# Editing a nanobody against an SseB N-terminal domain-containing protein

The target, from an SseB protein N-terminal domain-containing protein of Planctomycetota: MTFQSHVQALDAAITERNAKEIRSILLGLDFVLINIDDEDEGDGDEESMGALTAEIEDADVLVAFSSEENAGLFVGEMGDLFSEEDEVQGFVVDGETLLEFLPEGFGLLINPETEFKQIIDPDLATEVLELGESE

The starting nanobody (VHH): DVQLVESGGGLVQAGGSLRLSCAASGFTSDDYNEYWGRQAPGKGREWVSGITGKSGLRAYASSVKGRFTISRDNAKNTLYLQMNNLKPEDTALYYCAKTDLSDSGRTYWGQGTQVTVSS

Structure prediction before any mutation:
């Protein structure tokens, strides 16, 4: 149902680089992240909870999906190479938690490889995060 | 008629570097996701890195991120994996794969190239 209405609003806010509107839209939505198990997580990397990140063009991005179905298709298309020991699974987060997963200096990539792909570059994503820090 | 051939493996000391290549032939479109995987003795297959066909999004397993770089040269129809700061645990048979993004979803595999990292 209504993800399409949010896509148009988010596209417009991104085009205008309106960090306040972007933050408002993201906080009202749920997302799926891909959990990547890392047995070396005990090495003190507690902020990296194993959510999939990637590189696109010249940017590092957190990868997110609007539905478990879209996440599953993406994993499947990357997917026969995942070993059973690495068991890749999606997990649902709200918008506030999504922003907590977003590492400093990273952009946000929503629904990669679909017609609804959206990219928030690292500079704009930083502005979105800083709005939450200003109390 | 479709073929993937890996090369560039070998024996290397820990801390060293290798660059793997995967030459593709017989493919008729650019609608493929491309991957490197590896299989160490006595272990299952492990996804290492991938690059998507449409947007060129590159992703890495956490165990190799920061050390390995995937890239593609479309003019040569060749996929690369630059491996730096190699560790003994990187020892494995490395293979490339392409998954057809068309309605078939078929995955094509190379035979693999051996990488052995001595301590």
């Amino acid at each position: 149902m209504t993800f399409q209405s949010h896509v148009q609003a988010l596209d417009a806010a991104i085009t205008e680089r309106n960090a306040k509107e972007i933050r408002s839209i993201l906080l009202g939505l749920d997302f799926v992240l891909i959990n990547i198990d890392d047995e070396d997580e005990g090495d003190g990397d507690e902020e990296s909870m194993g959510a999939l990140t990637a590189e696109i063009e010249d940017a590092d991005v957190l990868v997110a999906f609007s539905s478990e179905e879209n996440a599953g298709l993406f994993v499947g298309e990357m997917g026969d190479l995942f070993s059973e020991e690495d068991e890749v699974q999606g997990f649902v987060v709200d918008g506030e938690t999504l922003l907590e997963f977003l590492p400093e200096g990273f952009g946000l990539l929503i629904n990669p490889e679909t017609e609804f792909k959206q990219i928030i570059d690292p500079d704009l994503a930083t502005e979105v995060l800083e709005l939450g820090e200003s109390e | 008629d479709v073929q993937l051939v890996e090369s560039g493996g070998g024996l290397v000391q820990a801390g060293g570097s290798l660059r793997l290549s995967c030459a593709a032939s017989g493919f008729t479109s650019d609608d493929y996701n491309e991957y490197w995987g590896r299989q160490a003795p006595g272990k299952g297959r492990e996804w290492v890195s991938g690059i998507t066909g449409k947007s060129g999004l590159r992703a890495y397993a956490s165990s190799v991120k920061g050390r390995f770089t995937i890239s593609r040269d479309n003019a040569k129809n060749t996929l690369y994996l630059q491996m730096n700061n190699l560790k003994p645990e990187d020892t494995a048979l490395y293979y490339c794969a392409k998954t057809d993004l068309s309605d078939s979803g078929r995955t094509y595999w190379g035979q693999g190239t051996q990488v052995t990292v001595s301590s």

The site on the target includes a strand running from T53 to I56, a helical stretch from F74 to F82, and a loop carrying P112 and E113. It mixes acidic side chains with hydrophobic ones. Residues are numbered sequentially along each chain, so nanobody positions do not follow an antibody numbering scheme.

All structures here are computer models, and every effect on binding is predicted from them rather than measured. Each trial edits the current lead, meaning the best design so far.

## Trial 1: R58Y

Problem: The binder's R58, in CDR2, lies against target E55, forming a salt bridge and a backbone-to-backbone hydrogen bond with it. It also hydrogen-bonds to the backbone of target E57. What happens with tyrosine here?

Solution: The variant underperforms the starting design in silico by a wide margin, and no reliable pose emerges. Tyrosine is large but uncharged, so loss of the salt bridge is a likely cause.

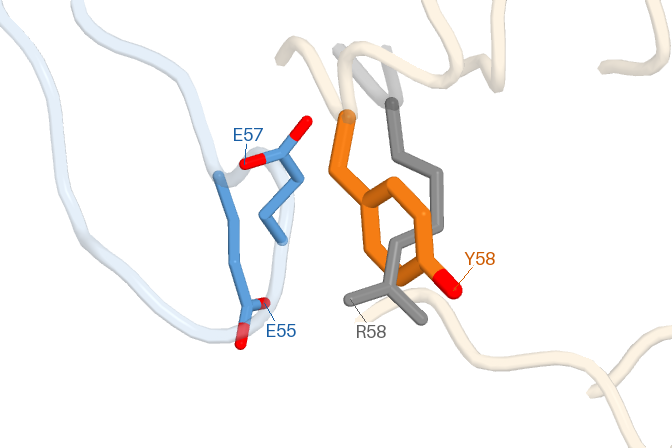
R58Y is shown with the old side chain in gray, the new one in orange, and target E55 and E57 in blue. These views use one predicted model apiece and draw its polar contacts as dashes; a bond that most other predictions lack is treated as absent in the text.

## Trial 2: L57S

Problem: L57 in the binder's CDR2 rests against target A54, L109 and P112. How does serine fare in its place?

Solution: It badly underperforms the current lead in silico, leaving the binder's placement uncertain. Serine is probably too small and polar to cover this hydrophobic patch.

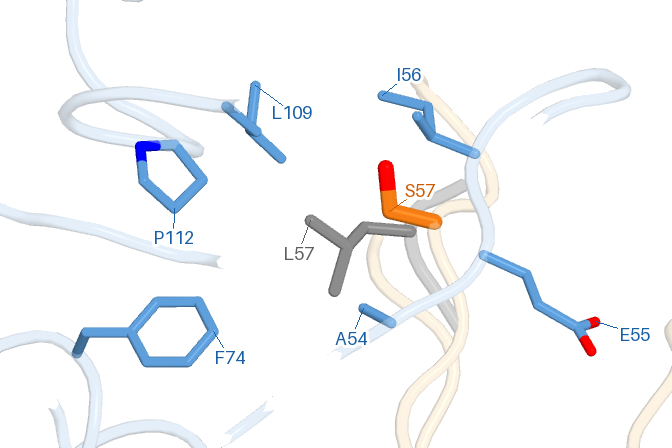
The L57S variant is laid onto the earlier design's pose, with target residues including A54, F74, L109 and P112.

## Trial 3: G56K

Problem: The binder's G56, also in CDR2, only grazes target E55. What does lysine do beside this acidic residue?

Solution: In silico, G56K underperforms the current lead. The complex is too uncertain to show new contacts. Glycine may permit a loop shape that lysine strains, outweighing any attraction to the target's negative charge.

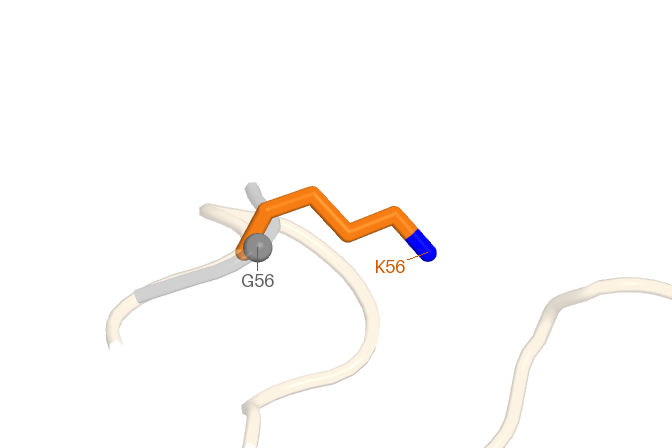
G56K is shown with no target residue close enough to draw.

## Trial 4: R58A

Problem: Alanine replaces the binder's R58, the CDR2 residue that bonds to target E55 and the E57 backbone. How does a small side chain compare?

Solution: This variant underperforms heavily in silico and yields no dependable pose. Since both alanine and tyrosine fall far behind, the loss of arginine's charge and hydrogen bonding is a likelier explanation than crowding.

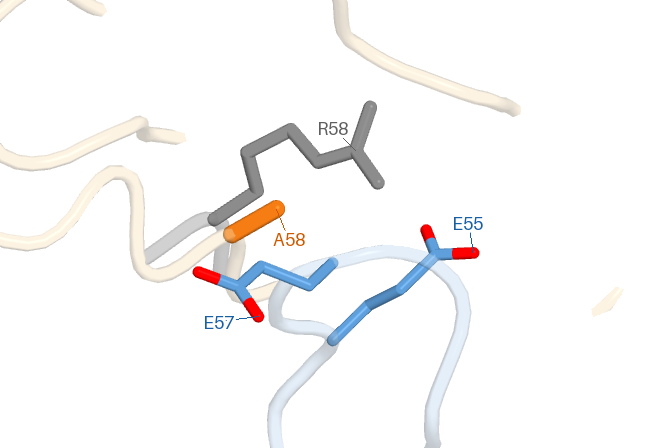
R58A appears beside target E55 and E57.

## Trial 5: G53L

Problem: G53 in the binder's CDR2 makes only glancing contact with target E113. What follows when it becomes leucine?

Solution: G53L outperforms the starting design in silico and becomes the current lead. Leucine also merely brushes target E113, so the contacts do not explain the gain. It might restrict the loop's flexibility in a useful way.

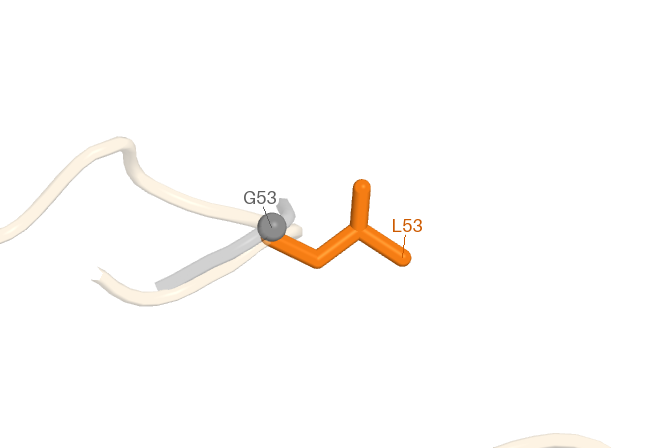
G53L is shown without target residues, as none lies near enough.

## Trial 6: S104T

Problem: The binder's S104, in CDR3, has no lasting contact with the target. What is the effect of threonine?

Solution: The variant roughly matches the current lead in silico and is not kept. Threonine makes no steady contact either, so its extra methyl group probably has little to act on.

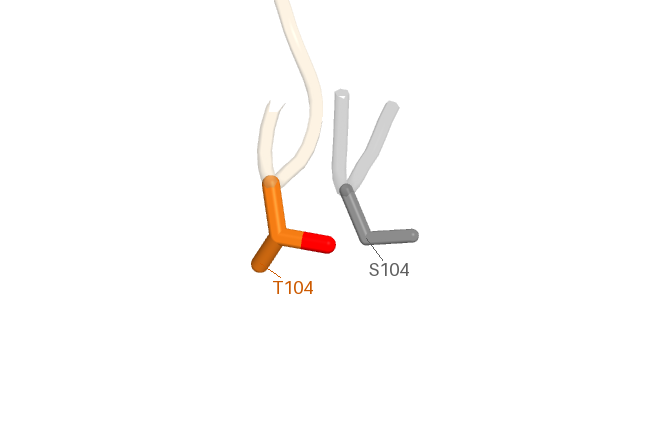
This close-up of S104T has no target residue within drawing range.

## Trial 7: R58G

Problem: In the current lead, which carries G53L, binder R58 retains its salt bridge and backbone hydrogen bond with target E55. How does glycine do here?

Solution: It underperforms by a large margin in silico, with no trustworthy pose. Glycine can form backbone hydrogen bonds, as can alanine and tyrosine, so the results together point to the arginine side chain as the missing piece.

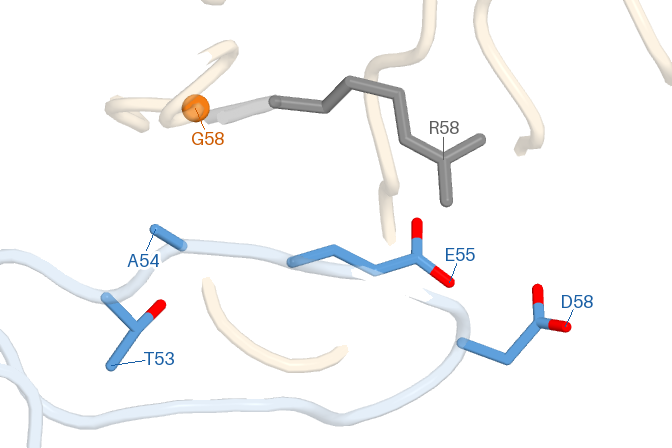
R58G is drawn with target T53, A54, E55 and D58.

## Trial 8: N33V

Problem: N33 in the binder's CDR1 touches target E77 and hydrogen-bonds to its backbone. What comes of a change to valine?

Solution: In silico, the variant severely underperforms the current lead, and it cannot be placed with confidence. Valine is similar in size to asparagine, but its side chain cannot hydrogen-bond, which likely removes an anchor on the target's helix.

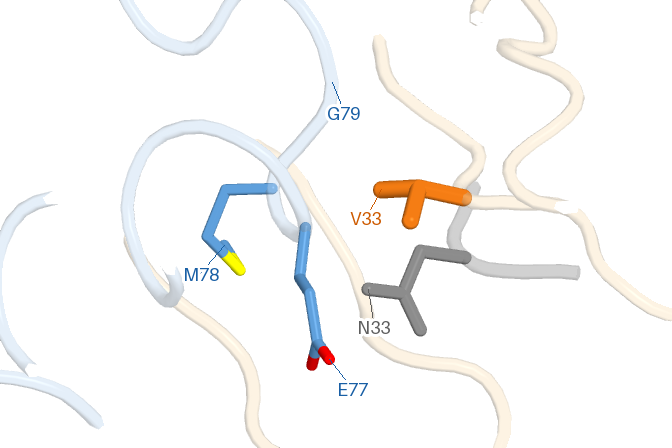
N33V is shown with target E77, M78 and G79.

## Trial 9: T99Y

Problem: The binder's T99, in CDR3, just reaches target E77 and G79. How does the design respond to tyrosine?

Solution: T99Y outperforms the current lead in silico and is carried forward with G53L. The tyrosine lies against target G76 and E77, and the binder's framework residue W47 gains a hydrogen bond to the backbone of target M78. The ring probably fills space along the helix that threonine leaves open.

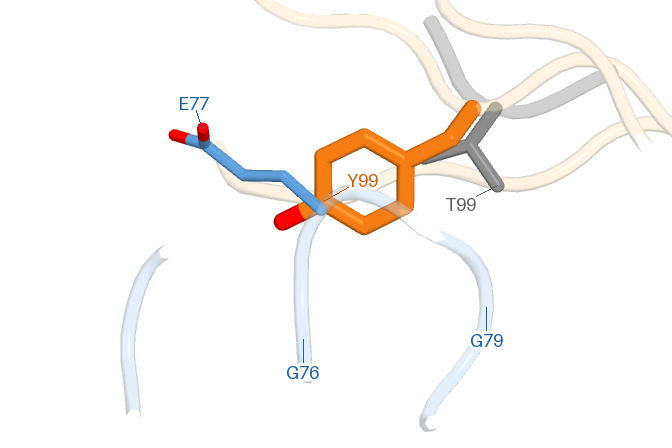
T99Y appears with target G76, E77 and G79.

## Trial 10: G50D

Problem: G50 in the binder's CDR2 lightly touches target M78. What does aspartate bring to this position?

Solution: The edit underperforms in silico and is dropped. Aspartate packs against target M78, but binder W47 loses its hydrogen bond to that residue and binder T52 loses its packing there. A charged group beside the hydrophobic methionine is probably costly, and its bulk may displace neighbors.

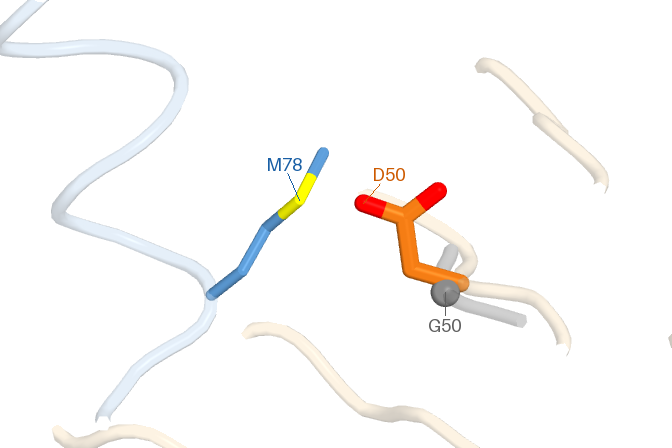
G50D is shown next to target M78.

## Trial 11: T52I

Problem: The binder's T52, in CDR2, sits against target M78 and E113 and hydrogen-bonds to the latter. How does isoleucine compare?

Solution: Isoleucine greatly underperforms threonine in silico, giving no convincing pose. Both side chains are branched, but isoleucine is larger and lacks a hydroxyl, so it likely deprives target E113 of a hydrogen-bond partner.

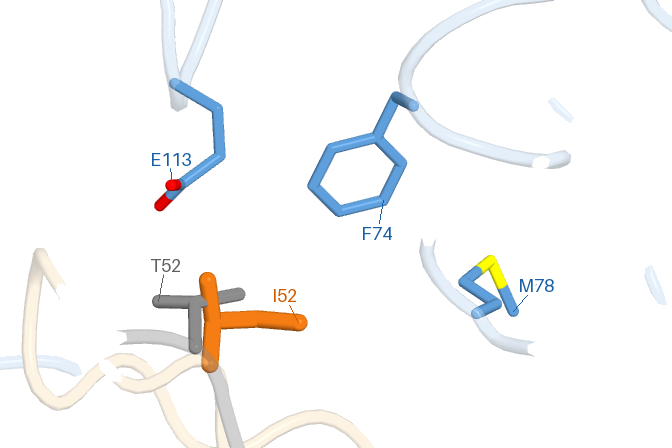
T52I is drawn with target F74, M78 and E113.

## Trial 12: S104T

Problem: With T99Y now in the same CDR3 loop, binder S104 still makes no steady target contact. What does threonine do in this setting?

Solution: The variant is about level with the current lead in silico, and serine stays. Threonine again forms no lasting contact, suggesting that this position contributes little to the interface.

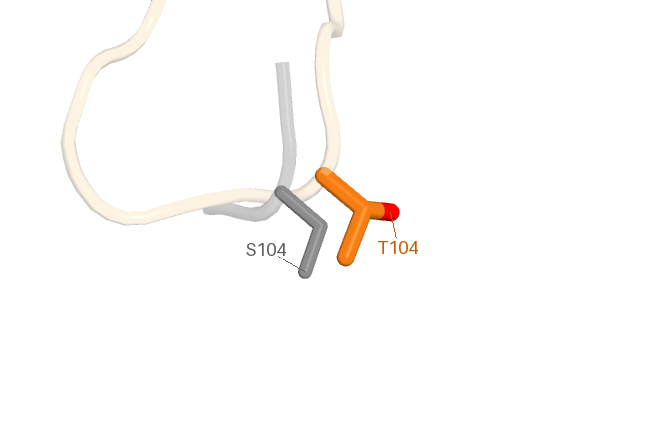
S104T is pictured with no target residue near enough to include.

## Trial 13: S55K

Problem: S55 in the binder's CDR2 hydrogen-bonds to target E113 through both its backbone and its side chain. What happens when lysine faces this glutamate?

Solution: S55K underperforms the current lead sharply in silico, and its pose is unresolved. Although the charges are complementary, lysine is probably too long to reproduce the close hydrogen bond of serine's hydroxyl.

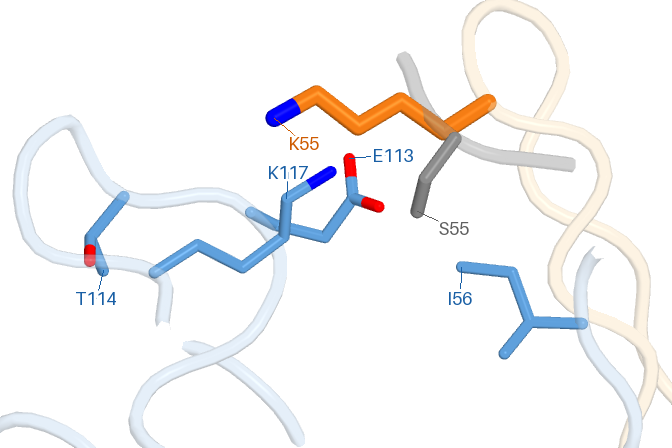
S55K is shown with target I56, E113, T114 and K117.

## Trial 14: Y99W

Problem: The binder's Y99, in CDR3, lies against target G76 and E77. How does the larger ring system of tryptophan fare?

Solution: Tryptophan underperforms in silico, so tyrosine remains. It keeps both packing contacts and adds a hydrogen bond to the backbone of target G76, so the contacts alone do not account for the decline. Tyrosine, between threonine and tryptophan in size, may simply fit the space better.

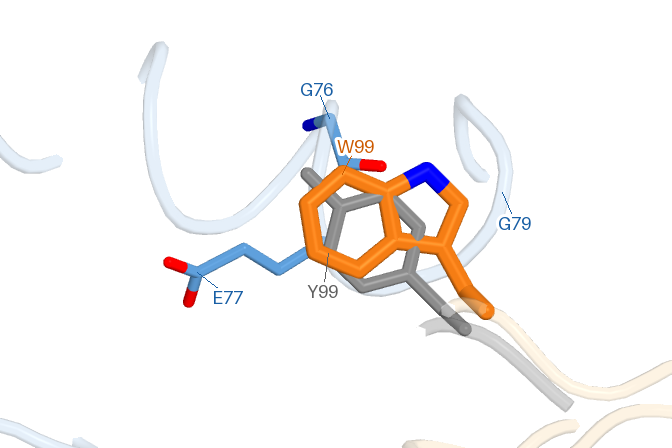
Y99W appears beside target G76, E77 and G79.

## Trial 15: T107E

Problem: T107 in the binder's CDR3 has no consistent contact with the target. What results from glutamate here?

Solution: In silico, T107E outperforms the current lead, and it joins G53L and T99Y. Glutamate packs against target G79 and D80 and hydrogen-bonds to the D80 backbone. Elsewhere, binder W47 gains packing with target M78 as binder T52 loses it, and binder L57 now meets target F74. The new contacts appear to outweigh any repulsion between the glutamate and the nearby negative charge of target D80.

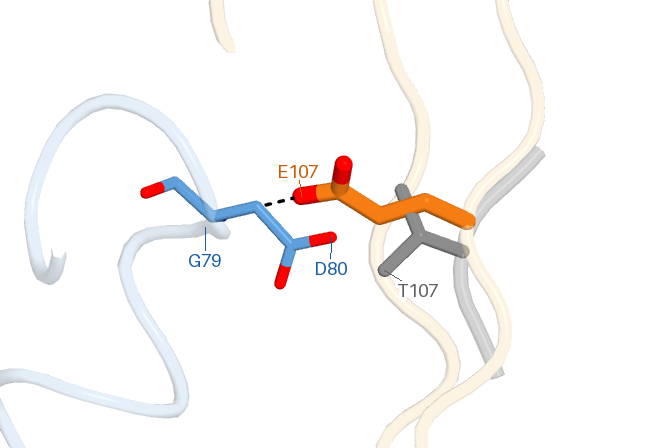
T107E is drawn with target G79 and D80.

## Trial 16: N33H

Problem: The binder's N33, in CDR1, still hydrogen-bonds to the backbone of target E77. How does histidine, another polar residue, perform?

Solution: It underperforms the current lead in silico by a wide margin. Histidine touches target E77, M78 and E113 but lacks the hydrogen bond. Binder T52 regains packing with target M78, while binder Y35 and R45 lose theirs with target L81, as does binder K54 with target E113. Taken with the valine result, this suggests that asparagine's precise bond matters more than added contact.

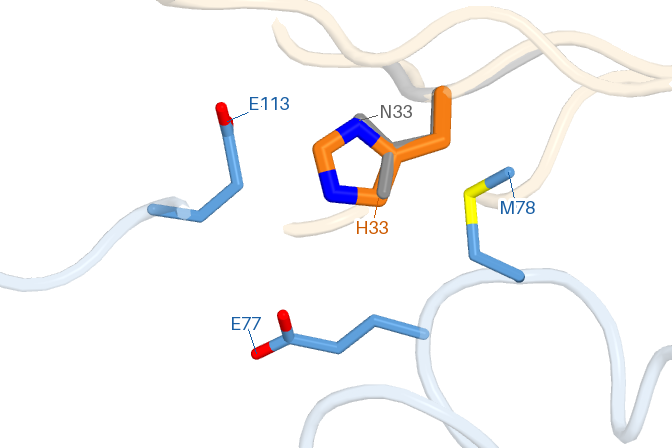
N33H is shown with target E77, M78 and E113.

## The design with G53L, T99Y and T107E

The best design overall carries G53L, T99Y and T107E. It far outperforms the starting nanobody in silico, and its interface is predicted with confidence.

Its sequence: DVQLVESGGGLVQAGGSLRLSCAASGFTSDDYNEYWGRQAPGKGREWVSGITLKSGLRAYASSVKGRFTISRDNAKNTLYLQMNNLKPEDTALYYCAKYDLSDSGREYWGQGTQVTVSS

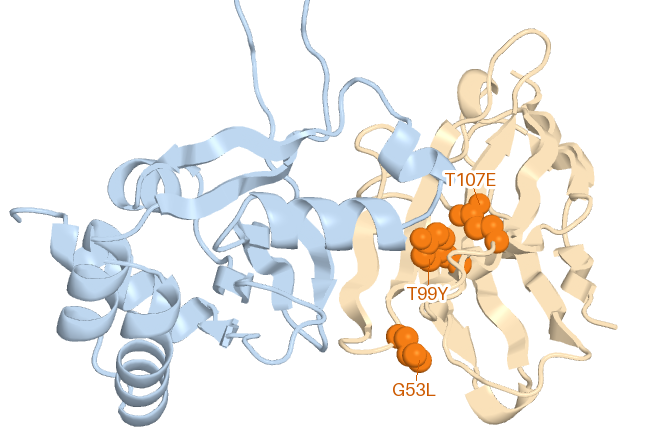
The whole complex is shown with the target in pale blue, the binder in pale orange, and the G53L, T99Y and T107E side chains as orange spheres.

## What this target wants from a binder

The predictions favor a CDR2 with arginine at 58 to pair with target E55, and hydrophobic leucine at 57 to cover target A54, F74, L109 and P112. They also favor small hydroxyl side chains at binder 52 and 55 to hydrogen-bond with target E113. Glycine is preferred to the charged residues tried at binder 50 and 56, while leucine is preferred at 53 for reasons the contacts leave open.

Along the target's helical stretch, the models favor asparagine at binder 33 and glutamate at 107, bonding to the backbones of target E77 and D80 respectively, with tyrosine at binder 99 lying over target G76, E77 and G79. The binder's Y35, R45, W47, Y95 and W109 gather around target L81, though no trial tests them.

The predictions argue most strongly against replacing the binder's N33, T52, S55, L57 or R58, and also against enlarging Y99 to tryptophan. They caution against choosing by charge alone, since lysines placed near target glutamates underperform in silico, while a glutamate that reaches the backbone of a target aspartate outperforms the threonine it replaces.